Engineer: The target is a DUF4489 domain-containing protein from Bacillota.

Target sequence: MNSLSKTHSKDDCEPSRKFHKECDVLLKCGNLGSATIPSYSTTPVTVTSLTVNTSRFQNPCTKLEFTSNIAVTAGATAGFTLSFQIFKICTNQLVAVPVGPSFNFNQPTGAAGTDAFTFFVCDCDSCFNDCCTYTVVVTPTGGAGSGSGIVTNATLAAIVVDNTSQCGC

Starting nanobody, numbered sequentially: QVQLVESGGGLVQAGGSLRLSCAASRSNIFILLMGWYRQAPGKQRELVADIGIYGRAKYADSVKGRFTIARDNAKNTAYLQMNSLKPEDTAVYYCNALYLSPGIIDLWGQGTQVTVSS

Predicted starting complex, target first:
Amino acid sequence: MNSLSKTHSKDDCEPSRKFHKECDVLLKCGNLGSATIPSYSTTPVTVTSLTVNTSRFQNPCTKLEFTSNIAVTAGATAGFTLSFQIFKICTNQLVAVPVGPSFNFNQPTGAAGTDAFTFFVCDCDSCFNDCCTYTVVVTPTGGAGSGSGIVTNATLAAIVVDNTSQCGC
Amino acid sequence: QVQLVESGGGLVQAGGSLRLSCAASRSNIFILLMGWYRQAPGKQRELVADIGIYGRAKYADSVKGRFTIARDNAKNTAYLQMNSLKPEDTAVYYCNALYLSPGIIDLWGQGTQVTVSS
Repeated sequence: MNSLSKTHSKDDCEPSRKFHKECDVLLKCGNLGSATIPSYSTTPVTVTSLTVNTSRFQNPCTKLEFTSNIAVTAGATAGFTLSFQIFKICTNQLVAVPVGPSFNFNQPTGAAGTDAFTFFVCDCDSCFNDCCTYTVVVTPTGGAGSGSGIVTNATLAAIVVDNTSQCGC
Repeated sequence: QVQLVESGGGLVQAGGSLRLSCAASRSNIFILLMGWYRQAPGKQRELVADIGIYGRAKYADSVKGRFTIARDNAKNTAYLQMNSLKPEDTAVYYCNALYLSPGIIDLWGQGTQVTVSS
């Protein structure tokens, strides 16, 4: 086997049986999601989710990042307003609970358009569950005459670190 | 299991008022949308009113101006104030709630009878 390099022999990434005490970092990226928001809707919808297994962390702290494009379409005479909330449900939980605050998208009156919409939250308040699903719920919050739109290219990413290295909140 | 507990129905004369109440059996859940549907004998169930967690309400055209929906998020309870009742409002009224577990779950009460006599 030759090496891309002439120096040597530690290119063997052999799985050592020696115990590693390293600061673990987990990065998990979700698939793209979307949700269509009809005019005058009040109905919340899910747009994307991400399942994160933190069982190898002793005191996990998770940063969740949400990214999307929001396209506002015709009929936005009263504007177009959405509220985004991340929820979490972990193994052995019956219902999901909110994580962090809600985040608002507001397009006042005007023409159709597309904007990127992103935010993040931190989940460092461990619930003693090792496998949690995070779901982004979008709720239309506009008044009468609210327009329609589409949340597209929506994904959720998680970075998990061990809080024992003083990554406290 | 989450359950909805409904109350407040009954018999009332036309022009009268009733107030329906619907409470979730658990207080530690986030209910995204609460509301009422009604079903008269031989008819399809129809939306009467719903209200989101942020307070935005939607009403069927047939009840606008007569019915008012409100919710108390701390108690996971919704209220439907029904004024100026008409015989055509006679139906079984079903409480409905949406919550996340892990998908959005559509939960229904057992129904409460509202009868409006002429």

Analyst: All structures and binding effects here come from computational prediction, not laboratory measurement.

Engineer: How does p.Ser101Asp, in CDR3, look for predicted binding?

Analyst: Very poor: it deteriorates sharply. The binder's Ser101 hydrogen-bonds to the backbone of target Leu94 and rests against Val95. With aspartate, the complex cannot be placed reliably. A larger, charged group probably sits badly beside these hydrophobic residues. The starting design remains the reference.

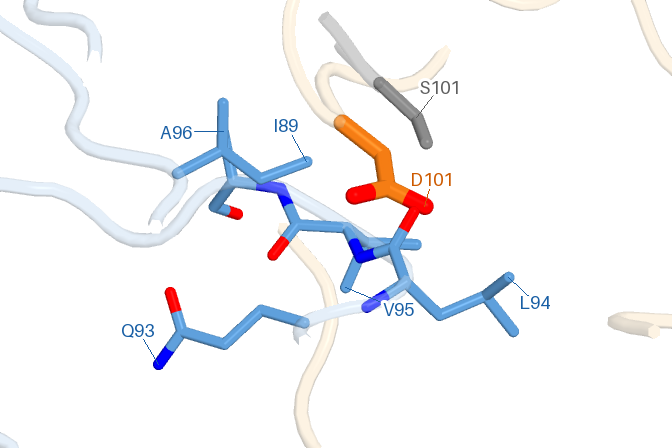
p.Ser101Asp overlaid on the earlier pose near target Leu94 and Val95, with the old side chain gray, the new one orange and target residues blue. Dashes in these pictures mark polar contacts in a single prediction; the text counts only contacts that most of the models share.

Engineer: Is predicted binding gained or reduced with p.Leu98Glu, also in CDR3?

Analyst: Reduced. The binder's Leu98 lies against target Pro44, and the glutamate variant has no dependable binding arrangement. Proline's nonpolar ring suits leucine but offers nothing to offset a charge, which may explain the loss. Leu98 stays.

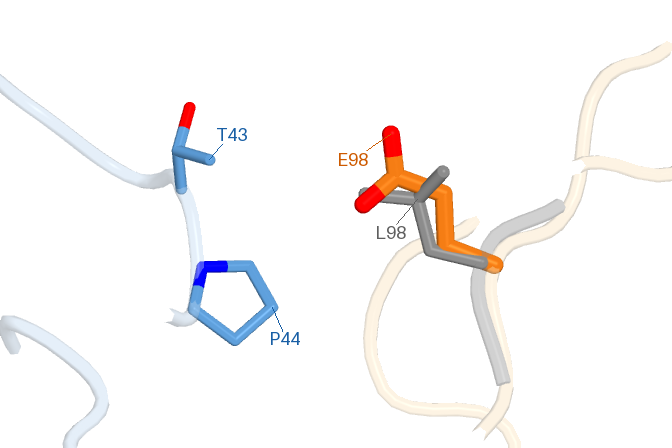
p.Leu98Glu with target Thr43 and Pro44.

Engineer: Can you tell me whether p.Pro102Gly, in the same loop, improves or worsens modelled binding?

Analyst: It improves it. Proline only grazes target Ile89 and Thr135, and glycine only grazes Ile89, so the contacts don't explain the gain. Removing the ring may let the loop settle more comfortably. This variant becomes the reference.

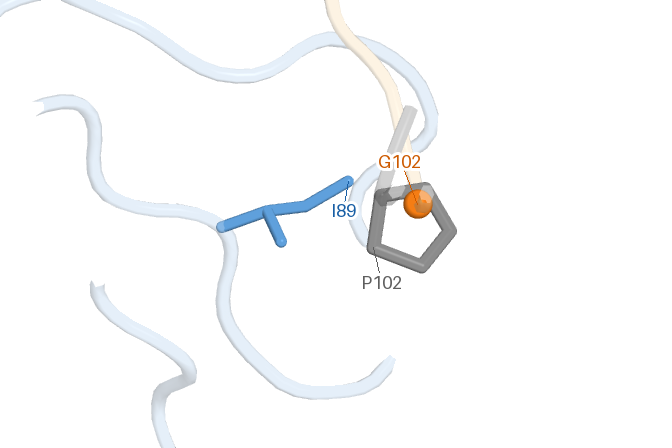
p.Pro102Gly with target Ile89.

Engineer: Does the p.Tyr59Trp variant, changed in CDR2, retain less predicted affinity than the reference?

Analyst: No, it holds more. Tyrosine makes no consistent contact with the target, while the larger tryptophan just brushes target Tyr40. That is too little to account for the result. Trp59 is carried forward.

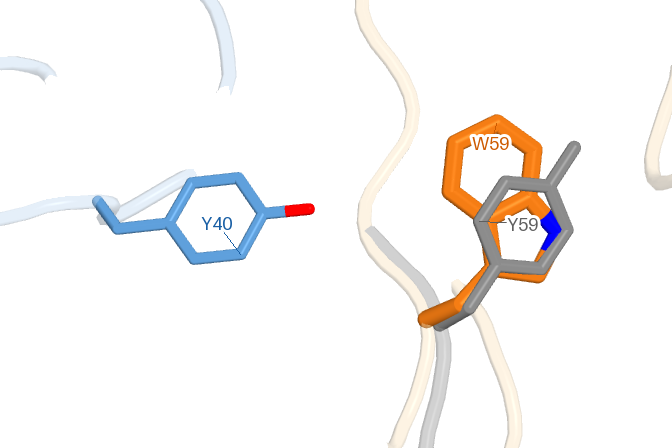
p.Tyr59Trp with target Tyr40.

Engineer: Is p.Leu100Pro, in CDR3, predicted to strengthen or weaken binding?

Analyst: To strengthen it. Leucine contacts target Phe87, Ala96, Thr135 and Val137, and its backbone hydrogen-bonds to that of Ala96. Proline keeps that bond and the packing with Phe87 and Ala96, but gives up the rest. Nearby, the binder's Gly102 gains a backbone hydrogen bond to target Thr135, while its Ile104 leaves target Thr46. Proline may favor a loop shape that suits this particular sequence. It joins the reference.

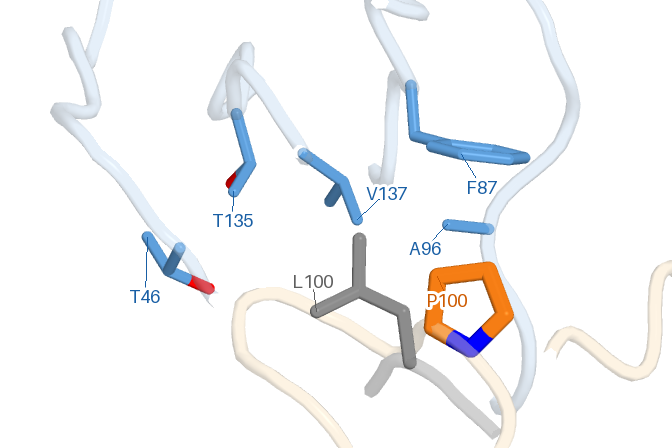
p.Leu100Pro with target Phe87, Ala96, Thr135 and Val137.

Engineer: How does binding look in the predictions for p.Leu33Thr, in CDR1?

Analyst: Very poor, with a steep decline. The binder's Leu33 nestles against target Thr42 and Pro44, and with threonine no trustworthy complex emerges. Shorter and more polar, threonine probably cannot cover that surface. We keep leucine.

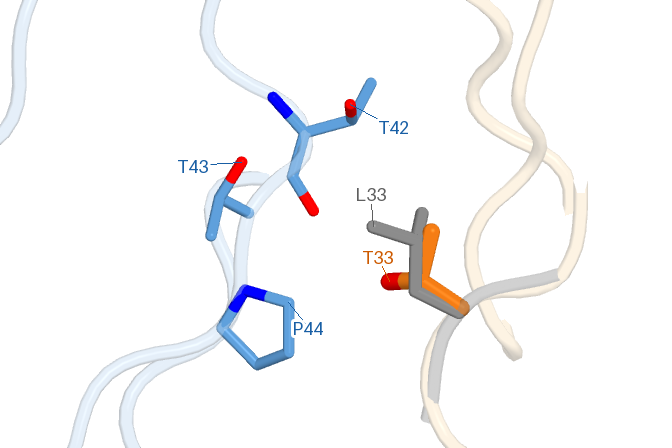
p.Leu33Thr overlaid on the earlier pose, with target Thr42, Thr43 and Pro44.

Engineer: Is computed binding gained or reduced with p.Lys58Val, in CDR2?

Analyst: Greatly reduced. Lysine's long chain touches both target Tyr40 and Thr42, whereas valine reaches only Thr42. Lost reach may contribute, as may the loss of charge, but the contact change seems small for so large a drop. Lys58 stays.

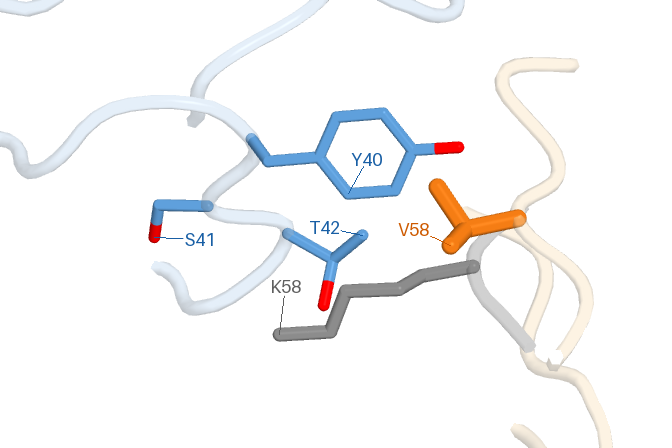
p.Lys58Val with target Tyr40, Ser41 and Thr42.

Engineer: Can you tell me whether p.Gly102Arg, in CDR3, is expected to improve or worsen binding?

Analyst: To improve it. Glycine's backbone bond to target Thr135 gives way to arginine lying against Ile89 and hydrogen-bonding to the backbones of Cys90 and Gln93. The binder's Tyr54 also picks up contact with the target's Ser102. A side chain large enough to cover Ile89 plausibly uses surface that glycine leaves bare. This is the new reference.

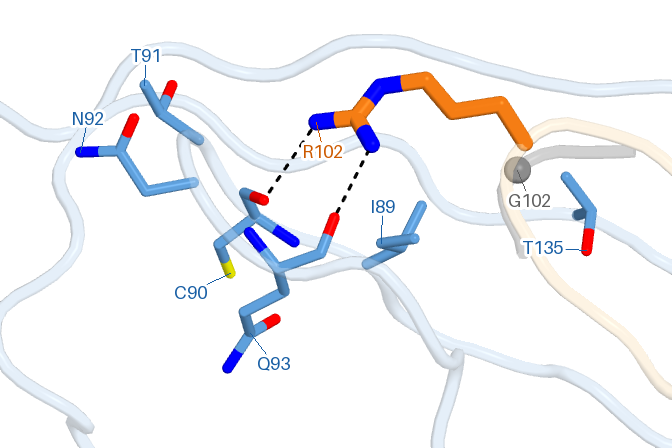
p.Gly102Arg with target Ile89, Cys90, Gln93 and Thr135.

Engineer: Does p.Gly52Asn, in CDR2, leave less modelled affinity than the reference has?

Analyst: No, it gives more. Glycine has no lasting target contact. Asparagine hydrogen-bonds to the backbones of target Thr42 and Pro140 and leans on Thr139, so its amide probably helps by bridging two target loops.

Its neighbors adjust too. The binder's Tyr54 gains a hydrogen bond to target Ser83 and leaves target Ser102. Binder Arg56 trades target Gly142 for Pro140, and binder Lys58 loses a bond to the backbone of target Tyr40. Asn52 is carried forward.

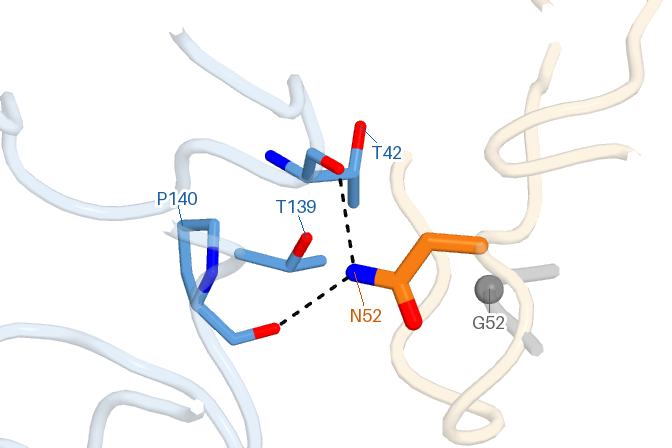
p.Gly52Asn with target Thr42, Thr139 and Pro140.

Engineer: Is the reversion p.Pro100Leu predicted to strengthen or weaken binding?

Analyst: Neither; it stays about the same. Leucine regains target Thr135 and Val137 while keeping Phe87 and the packing and backbone bond with Ala96. Binder Tyr54 and Ile104 recover target Ser102 and Thr46 respectively, and binder Gln1 loses target Leu94. Proline's earlier advantage seems to depend on the surrounding sequence, and the extra contacts bring no evident benefit. The reference keeps Pro100.

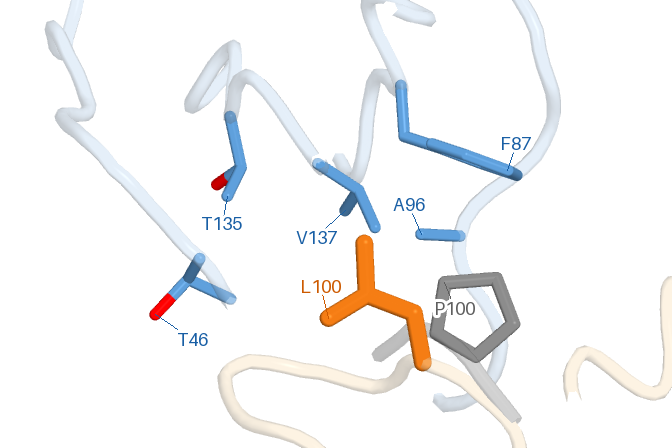
p.Pro100Leu with target Phe87, Ala96, Thr135 and Val137.

Engineer: How does p.Tyr54Asp, in CDR2, look for predicted binding?

Analyst: Poor; it deteriorates. Tyrosine spreads across target Ser83, Thr139 and Thr141 and hydrogen-bonds to Ser83, while aspartate touches only Thr141. Binder Asn52 and Arg56 also lose their bonds to the backbones of target Thr42 and Ser41, respectively. Binder Gln1 leaves target Leu94, although Lys58 regains target Tyr40. The aromatic ring probably both covers this patch and steadies its neighbors. Tyr54 stays.

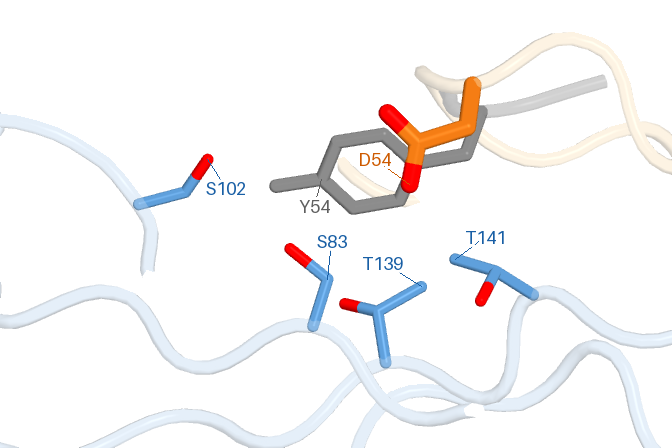
p.Tyr54Asp with target Ser83, Thr139 and Thr141.

Engineer: Is modelled binding gained or reduced with p.Arg102Tyr?

Analyst: Neither; it's essentially unchanged. Like arginine in the current reference, tyrosine contacts target Ile89 and hydrogen-bonds to the backbone of Cys90. It also reaches Thr133. Positive charge appears unnecessary here, but with no gain, Arg102 is retained.

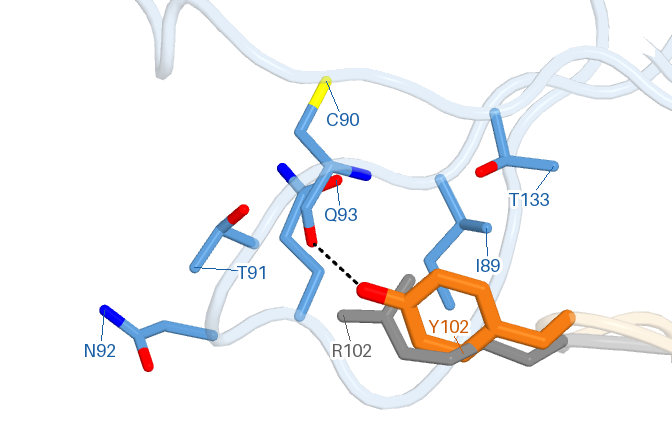
p.Arg102Tyr with target Ile89, Cys90 and Thr133.

Engineer: Can you tell me whether p.Arg56Lys, in CDR2, improves or worsens computed binding?

Analyst: Neither; it looks neutral. Arginine hydrogen-bonds to the backbones of target Ser41 and Thr141 and lies against Thr42, Pro140 and Thr141. Lysine keeps only the packing with Thr141. Meanwhile, binder Lys58 meets target Tyr40, and Trp59 forms a backbone hydrogen bond to it. These may compensate, or the shared positive charge may be enough. The reference keeps Arg56.

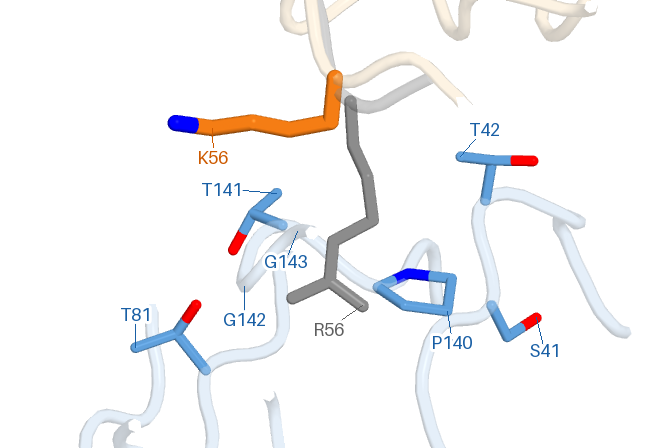
p.Arg56Lys with target Ser41, Thr42, Pro140 and Thr141.

Engineer: Does the p.Arg102His variant retain less predicted affinity than the reference?

Analyst: No, about the same. Histidine still rests on target Ile89 but lacks the bond to Cys90, and binder Gln1 loses target Leu94. Arginine, tyrosine and histidine all cover Ile89, suggesting that this matters more than the hydrogen bond. The reference is unchanged.

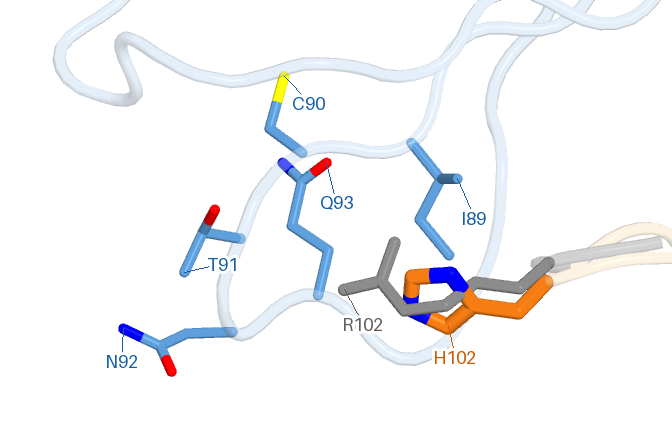
p.Arg102His with target Ile89 and Cys90.

Engineer: Is p.Ser101Gly predicted to strengthen or weaken binding?

Analyst: Neither; predicted binding holds roughly level. Serine's bond to the backbone of target Leu94 disappears, and glycine only skims Ile89, Leu94 and Ala96. Binder Gln1 also loses its contact with Leu94. The bond seems dispensable, so aspartate's earlier penalty more likely reflects charge or size, although the surrounding sequence has since changed. Ser101 stays.

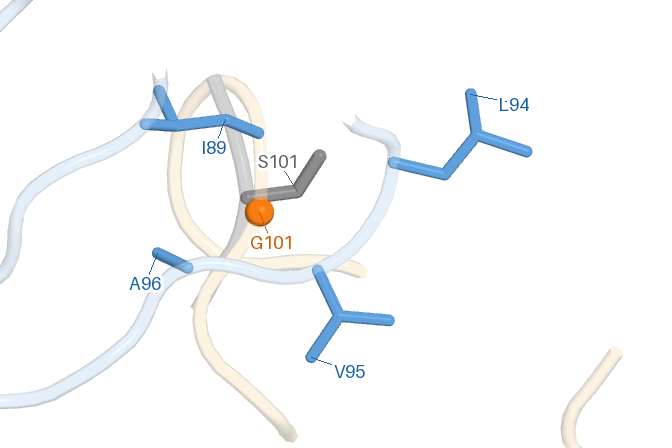
p.Ser101Gly with target Ile89, Leu94 and Ala96.

Engineer: Which design comes out best overall?

Analyst: The one combining p.Gly52Asn, p.Tyr59Trp, p.Leu100Pro and p.Pro102Arg, the last reached by way of glycine. Its interface is modelled with confidence, and it is predicted to bind far better than the starting nanobody.

Final sequence: QVQLVESGGGLVQAGGSLRLSCAASRSNIFILLMGWYRQAPGKQRELVADINIYGRAKWADSVKGRFTIARDNAKNTAYLQMNSLKPEDTAVYYCNALYPSRGIIDLWGQGTQVTVSS

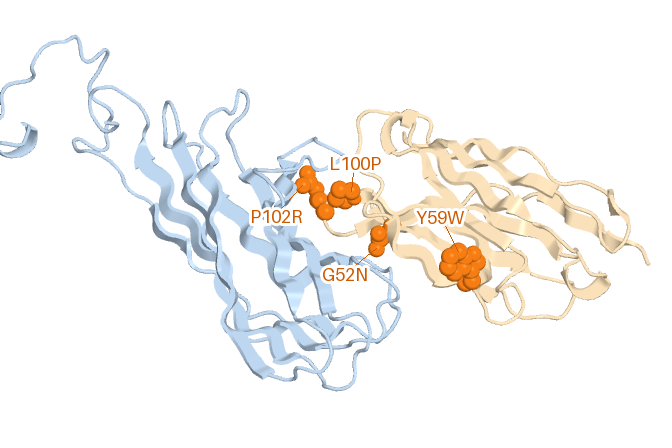
The final complex, with the target pale blue, the binder pale orange and side chains that differ from the start shown as orange spheres.

Engineer: What does this target want from a binder?

Analyst: The predictions favor hydrophobic cover around target Pro44, supplied by binder Leu33 and Leu98. Binder Leu32 and Ile104 also meet Pro44, while Ile29, Phe30 and Tyr99 lie along target Phe87, Val95 and Pro98, though none of these was varied.

In CDR3, they favor proline or leucine at 100, against target Phe87 and with its backbone bonded to Ala96. Position 101 suits a small, uncharged residue, and 102 a side chain large enough to cover target Ile89, such as arginine, tyrosine or histidine.

In CDR2, they favor Asn52 bridging the backbones of target Thr42 and Pro140, and Tyr54 across target Ser83, Thr139 and Thr141. Arginine or lysine serves at 56. Lys58 and Trp59 are preferred too, although neither has a steady target contact in the final complex.

The substitutions to avoid, by these predictions, are acidic residues at binder positions 54, 98 and 101, threonine at 33 and valine at 58.